Designing a minibinder for a Bacillaceae CYTH domain protein

The surface this binder covers on its target, a CYTH domain-containing protein from Bacillaceae, is made mostly of strands and loops, with many charged side chains and a few nonpolar ones. The 64-residue minibinder meets it mainly through its first helix. All structures and binding effects described here are computed, and none has been measured.

Target sequence: MHTEKEIEFKNLLTKDEFEQMLAHFQVDSDDFYTQTNYYFDTSSNYFKEKKMGFRLRVMANKNELTLKVPEKEHIMNETTYLLTDSEKEEILQNLHFPDIPIINQIKNEGTLTCIGSMQTNRANKTFENGMLFFDHSLYSQTEDFEVEYECDNVENGKKVFVNLLESLQIPIRSADKKIARLINYNHTLKG

Starting binder: VDTPDERSSRRRILRRAVDQLKDPKQTFTREELLELRERVEENPDAFSPEEFEEMMRTLREHLQ

The predicted pose of the binder on its target:
Amino acid sequence: MHTEKEIEFKNLLTKDEFEQMLAHFQVDSDDFYTQTNYYFDTSSNYFKEKKMGFRLRVMANKNELTLKVPEKEHIMNETTYLLTDSEKEEILQNLHFPDIPIINQIKNEGTLTCIGSMQTNRANKTFENGMLFFDHSLYSQTEDFEVEYECDNVENGKKVFVNLLESLQIPIRSADKKIARLINYNHTLKG
Amino acid sequence: VDTPDERSSRRRILRRAVDQLKDPKQTFTREELLELRERVEENPDAFSPEEFEEMMRTLREHLQ
């Protein structure tokens, strides 16, 4: 278990803008790796109501259970637990979570269930003392493209990120968290 | 002067960047490796002594 601060900026991209960025940073297909995110909430929407995220991220050799808690605009607290394949399967098959503090905190909020999943193909590049993430996400019956910039200073990171977007003639498009986009898209399918 | 949030985020970025060196599919220029080494050296207190030594060893192996 470890807890870290995440300072990041996000921008949704068209497919053409995504490909333009990959070319600019010389990202090729071998730089990408796949991750599957499973998002969980209680029947009372405990995490949604508090603007938190609770997810299991499955990668080729790694399983991460992460609680995201907002602190300030652009700053998240992330607590991550590394899980064995057996612990991951207990969650996916039986909704049996490990004994961690958040599980006790929500015991009266109703049953945790998987509210959605998303597959993301991701590549990373270091940039201006931070890190860029190039995300192609597939969920439900749709896909989207996104660039994220993780940095160590809010004000400078914003300037760097905005200058990058402007230099590539990419308009600023605020992006909700991936879980919020998934939930909103699923809402449109109901209608 | 750094805030605790900034130091925590910098630790996260540097850890991920060094871990990325361990992926044989990833390529790095010598300039990128030297810049990363400098940033890690400037932040020894962000890591345990064991983590710092491991990160510096990883960088040294890639720079040789």

Mutations always refer to the binder, and each variant is built on and compared with the best design so far.

What happens with I13M and R16Y together? In the first helix, I13 rests against the target's G130, E150, C151 and D152, while R16 lies on target M131 and F133 and forms a salt bridge with E150. The pair is expected to reduce affinity sharply. No reliable binding arrangement emerges, perhaps because the salt bridge is lost or methionine fits poorly.

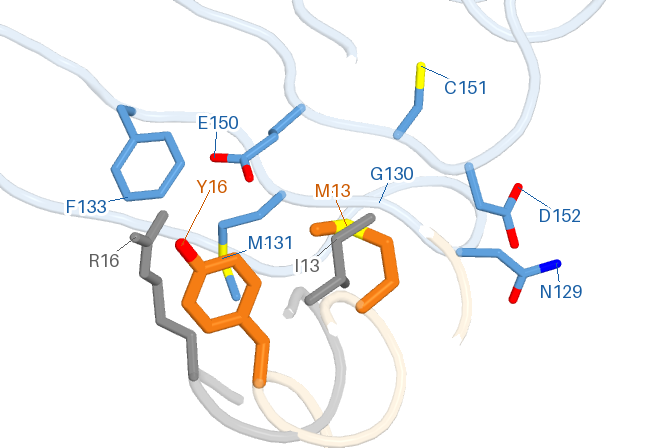
I13M and R16Y near target M131, F133 and E150, with old side chains in gray, new ones in orange and target residues in blue. The close-ups each come from a single predicted structure, whose polar contacts are dashed; the description keeps to bonds found in a majority of the models.

How does S9R fare? This first-helix serine touches target I7 and hydrogen-bonds to the backbone of target C151. A large reduction in affinity is expected, and the binder cannot be placed with confidence. Arginine is probably too big for a spot so near the target's backbone.

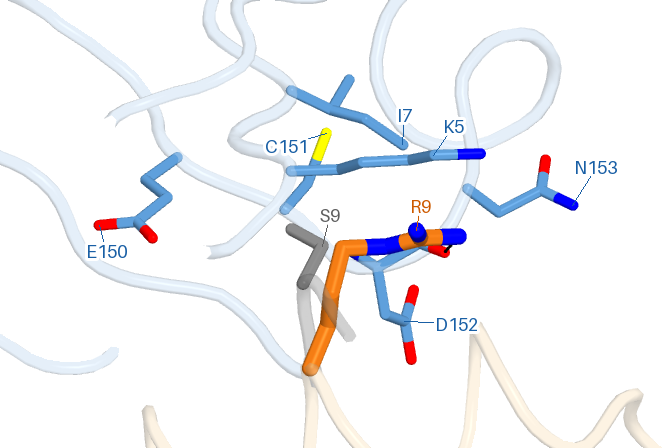
S9R beside target I7 and C151.

What about D5E, A17P and T27N? D5 forms a salt bridge with target K5, A17 grazes target T126 and M131, and T27, in the loop, brushes target K125. This variant is expected to reduce affinity. E5 switches its bridge to target K72, P17 touches target M131, and N27 hydrogen-bonds to target D31, but binder R16 leaves M131. Proline tends to disrupt helices, making it a likely, though unproven, cause.

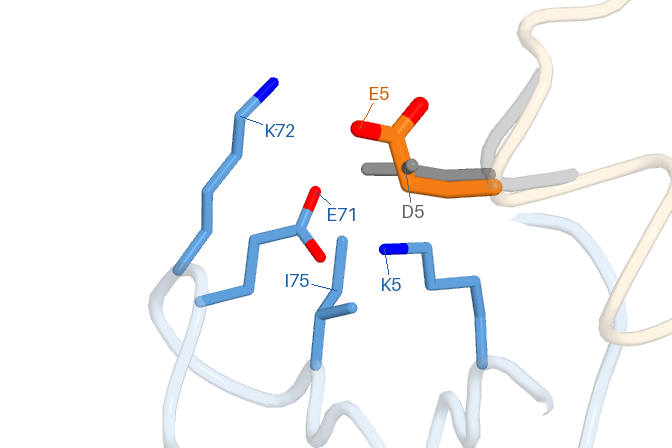
D5E among target K5, E71 and K72.

Does I13V matter? The isoleucine, one carbon larger than valine, sits on the target's G130 and E150 through D152. The mutation is expected to reduce affinity. Valine keeps the other partners but misses D152, suggesting that the extra carbon helps fill this site.

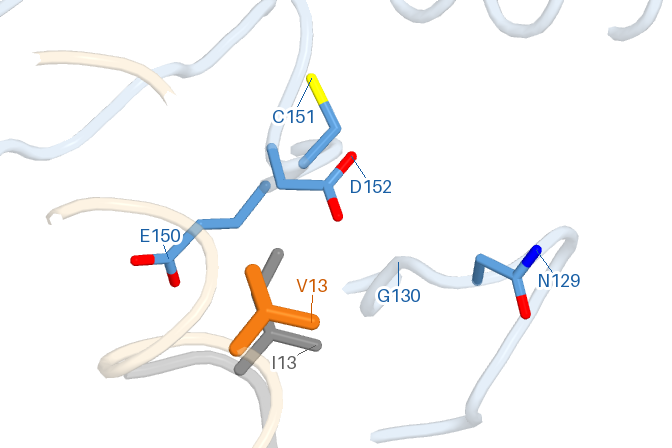
I13V with target G130, E150, C151 and D152.

What follows from D5S with R39M? D5 pairs with target K5, and R39, in the second helix, hydrogen-bonds to the side chain and backbone of target N129. Expected affinity falls steeply. Both new residues still touch those partners, but the salt bridge and hydrogen bonds are gone, and either loss could be responsible.

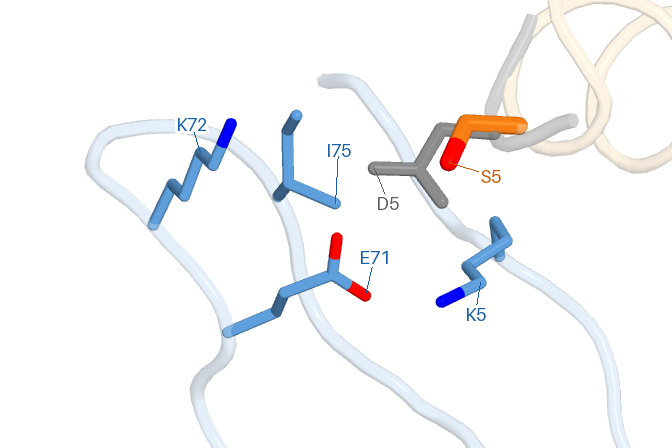
D5S near target K5 and K72.

How do R10N and R12Q affect binding? On the first helix, R10 forms a salt bridge with target D152, and R12 with the target's E4, E6, E78 and E150. Together they are expected to reduce affinity greatly, and no dependable complex is modelled. Neutral amides can make hydrogen bonds, but probably cannot replace positive charge against so acidic a surface.

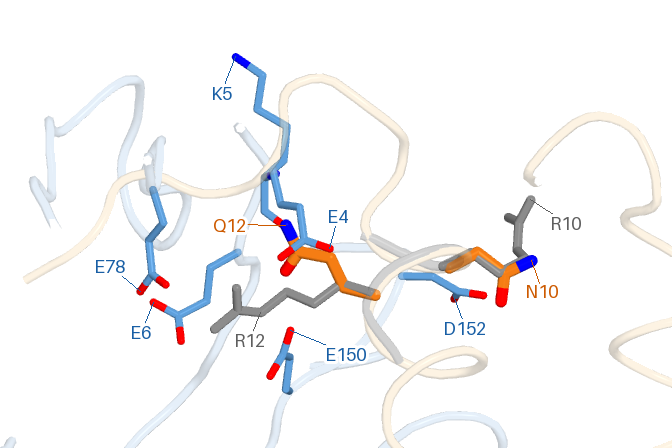
R10N and R12Q laid onto the earlier design's pose, with target E4, E6, E78, E150 and D152.

What does S9A do? The serine touches target I7, and its hydrogen bond goes to target C151. This mutation is expected to enhance affinity, and it is carried forward. Alanine gives up that bond but nestles against both I7 and target D152. A small, helix-favoring side chain seems to be worth more here than the hydroxyl.

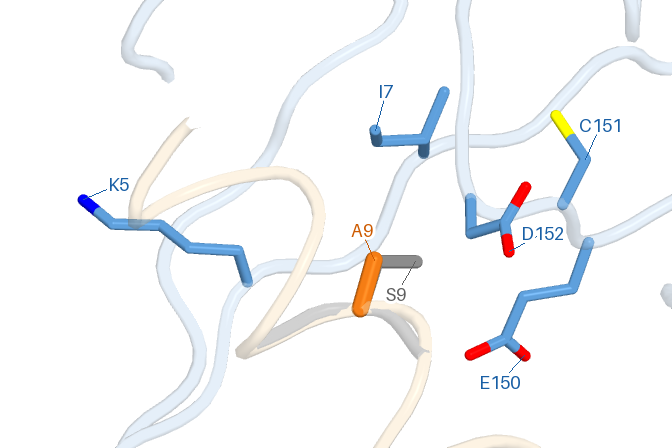
S9A beside target I7, C151 and D152.

What if E6R, A9S and R12V come together? The binder's E6 touches target D152 and hydrogen-bonds to N153, A9 meets target I7 and D152, and R12 pairs with the target's glutamate cluster. The variant is expected to reduce affinity severely, with no convincing placement. Serine at position 9 allowed a complex before, so suspicion falls mainly on the other two mutations.

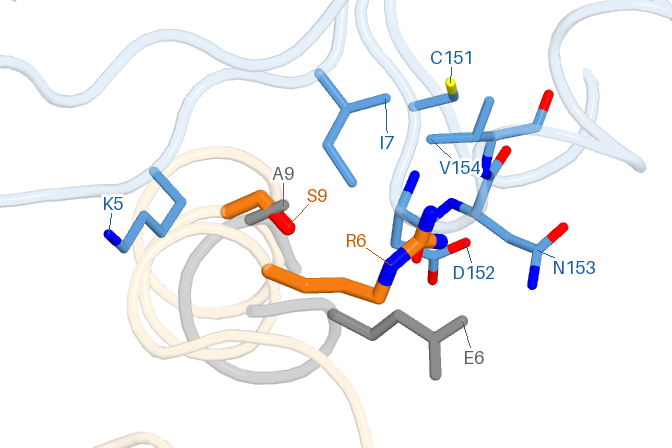
E6R and A9S laid onto the earlier design's pose, near target I7, D152 and N153.

Where does I13S lead? The isoleucine lies across target G130, E150, C151 and D152. A steep reduction in affinity is expected. Serine finds a hydrogen bond to the backbone of target N129 but loses all that packing. As with valine, less nonpolar bulk appears to mean a poorer fit.

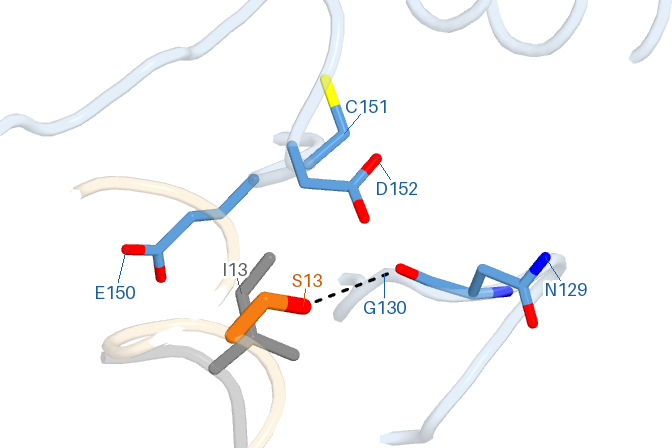
I13S with target N129, G130 and E150 through D152.

How do A17D, Q20M and K25E fare as a group? A17 lightly touches target T126 and M131, Q20 hydrogen-bonds to the backbone of target N124, and the loop's K25 skims target D30 and F32. They are expected to reduce affinity substantially. D17 and M20 make only glancing contact, and E25 makes none that lasts. Adding negative charge against an acidic target may be the trouble, though no mutation is isolated.

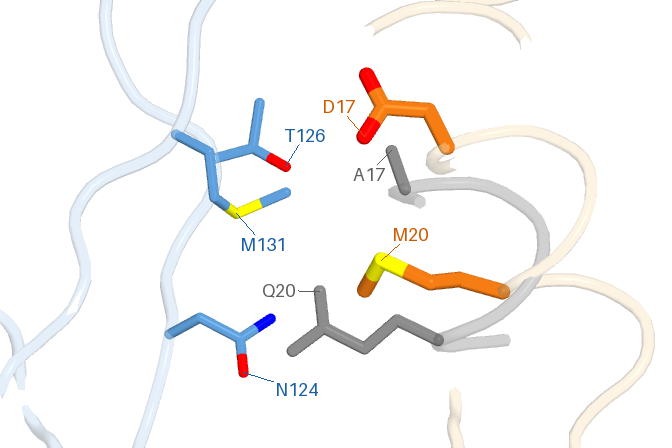
Q20M and A17D near target N124, T126 and M131.

What is the effect of R12F? The arginine lies against target E4 and E150 and forms salt bridges with them and with target E6 and E78. This mutation alone is expected to reduce affinity greatly. The ring still touches E4 and E150, but every bridge from this position disappears, strong evidence that charge matters here beyond bulk.

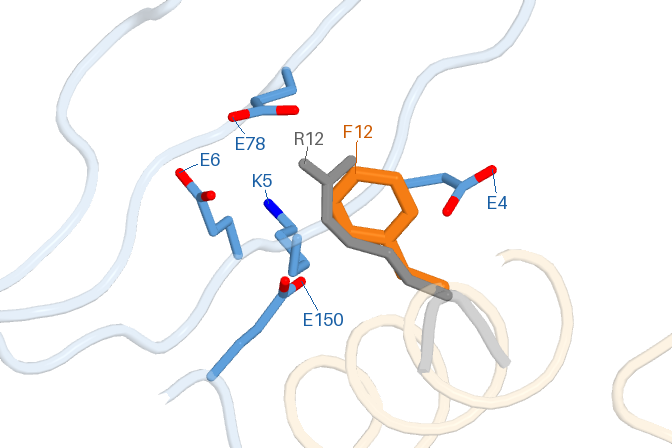
R12F among target E4, E6, E78 and E150.

What comes of S8P, A9G and I13V? S8 hydrogen-bonds to the backbone of target K5, A9 meets target I7 and D152, and I13 covers the patch around target C151. Expected affinity drops sharply, and the binder's position becomes uncertain. I13V alone was milder, so proline and glycine probably add to the cost by unsettling the helix.

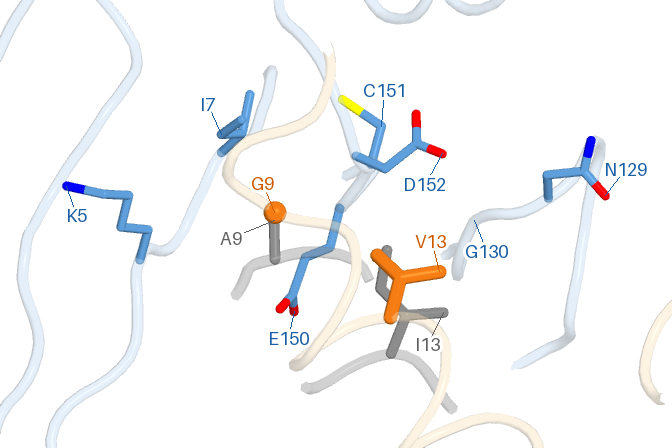
I13V and A9G near target I7, G130, C151 and D152.

And R16K, L21M and T27H? R16 touches target M131 and F133 and pairs with E150, while L21 and T27 have no lasting target contact in the best design so far. The combination is expected to enhance affinity, and all three are kept. K16 retains the salt bridge and M131, M21 stays clear of the target, and H27 just reaches target D31 and K125. These contacts do not clearly explain the gain.

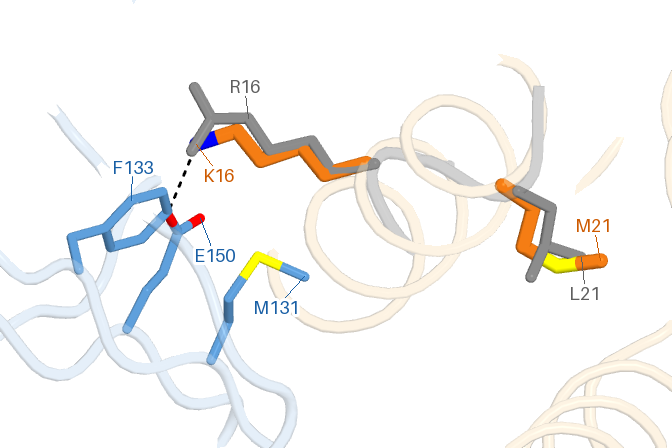
R16K and L21M, shown with target M131, F133 and E150.

How does D5E do alongside Q20M? D5 forms its salt bridge with target K5, and Q20 touches target N124 and hydrogen-bonds to its backbone. Affinity is expected to be enhanced, so both join the best design so far. The longer E5 reaches target K72, M20 settles on target N124 and F133, and binder R11 and R15 gain bridges to target E4. Any of these could help. Each mutation appeared earlier in a losing variant, a reminder that a group's result need not apply to every member.

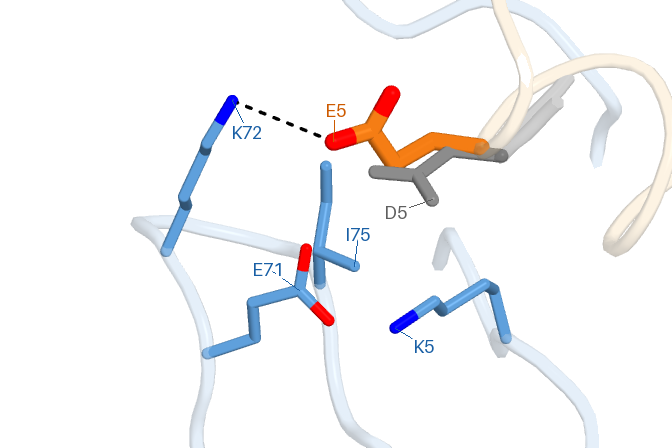
D5E with target K5, E71, K72 and I75.

What happens with I13V, F28M and E35A? I13 rests on target E150 through D152, the loop's F28 on target M131, and E35, in the second helix, hydrogen-bonds to target T126. This variant is expected to reduce affinity. Valine again misses D152, M28 shifts to T126, and A35 loses touch with the target. The result agrees with I13V alone, leaving the other mutations' effects unclear.

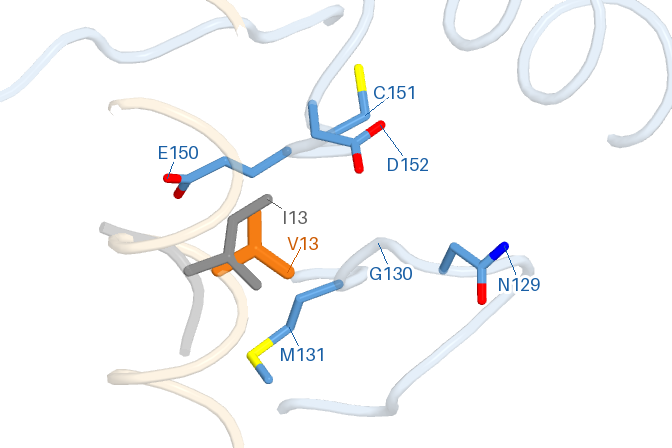
I13V near target G130, E150, C151 and D152.

What does R39Y bring? The arginine lies against target N129 and hydrogen-bonds to its backbone. A reduction in affinity is expected. Tyrosine keeps both contacts and adds a hydrogen bond to target D152, yet binder A9 loses D152 and binder R11 loses its bridge to target E4. Those shifts, or the missing positive charge, may outweigh the added bond.

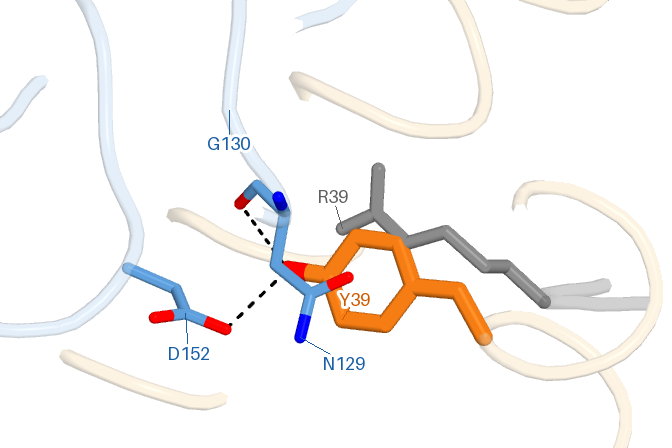
R39Y beside target N129, G130 and D152.

The best design overall carries D5E, S9A, R16K, Q20M, L21M and T27H. It is expected to bind far more strongly than the starting binder, and its interface is modelled with confidence.

Final binder: VDTPEERSARRRILRKAVDMMKDPKQHFTREELLELRERVEENPDAFSPEEFEEMMRTLREHLQ

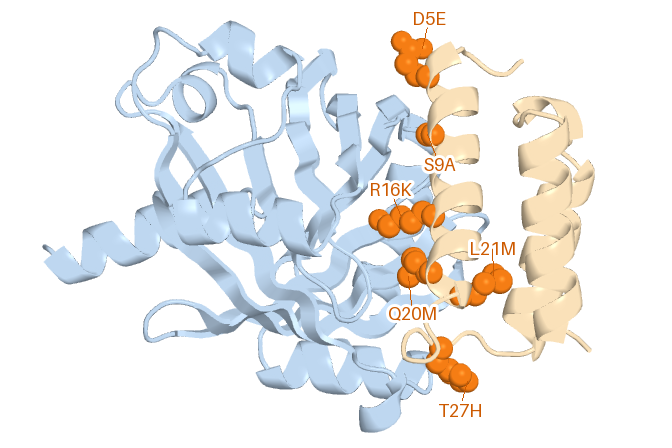
The final complex, with the target in pale blue, the binder in pale orange and side chains that differ from the start as orange spheres.

For this target, the predictions favor an intact first helix that presents positive charge to an acidic surface. The clearest preferences, each tested singly, are binder R12 for the cluster of target E6, E78 and E150, a small alanine at position 9 against target I7 and D152, a full-sized isoleucine at 13 beside target C151, and arginine over tyrosine at 39 by target N129.

Combined mutations give more tentative support to binder R10 against target D152, lysine at 16 against target E150, glutamate at 5 reaching target K72, and methionine at 20 on target F133. The predictions disfavor neutralizing the interface's basic residues, enlarging position 9 or shrinking position 13, and probably also proline or glycine within the first helix. A new hydrogen bond is not enough on its own when it comes at the cost of packing or charge.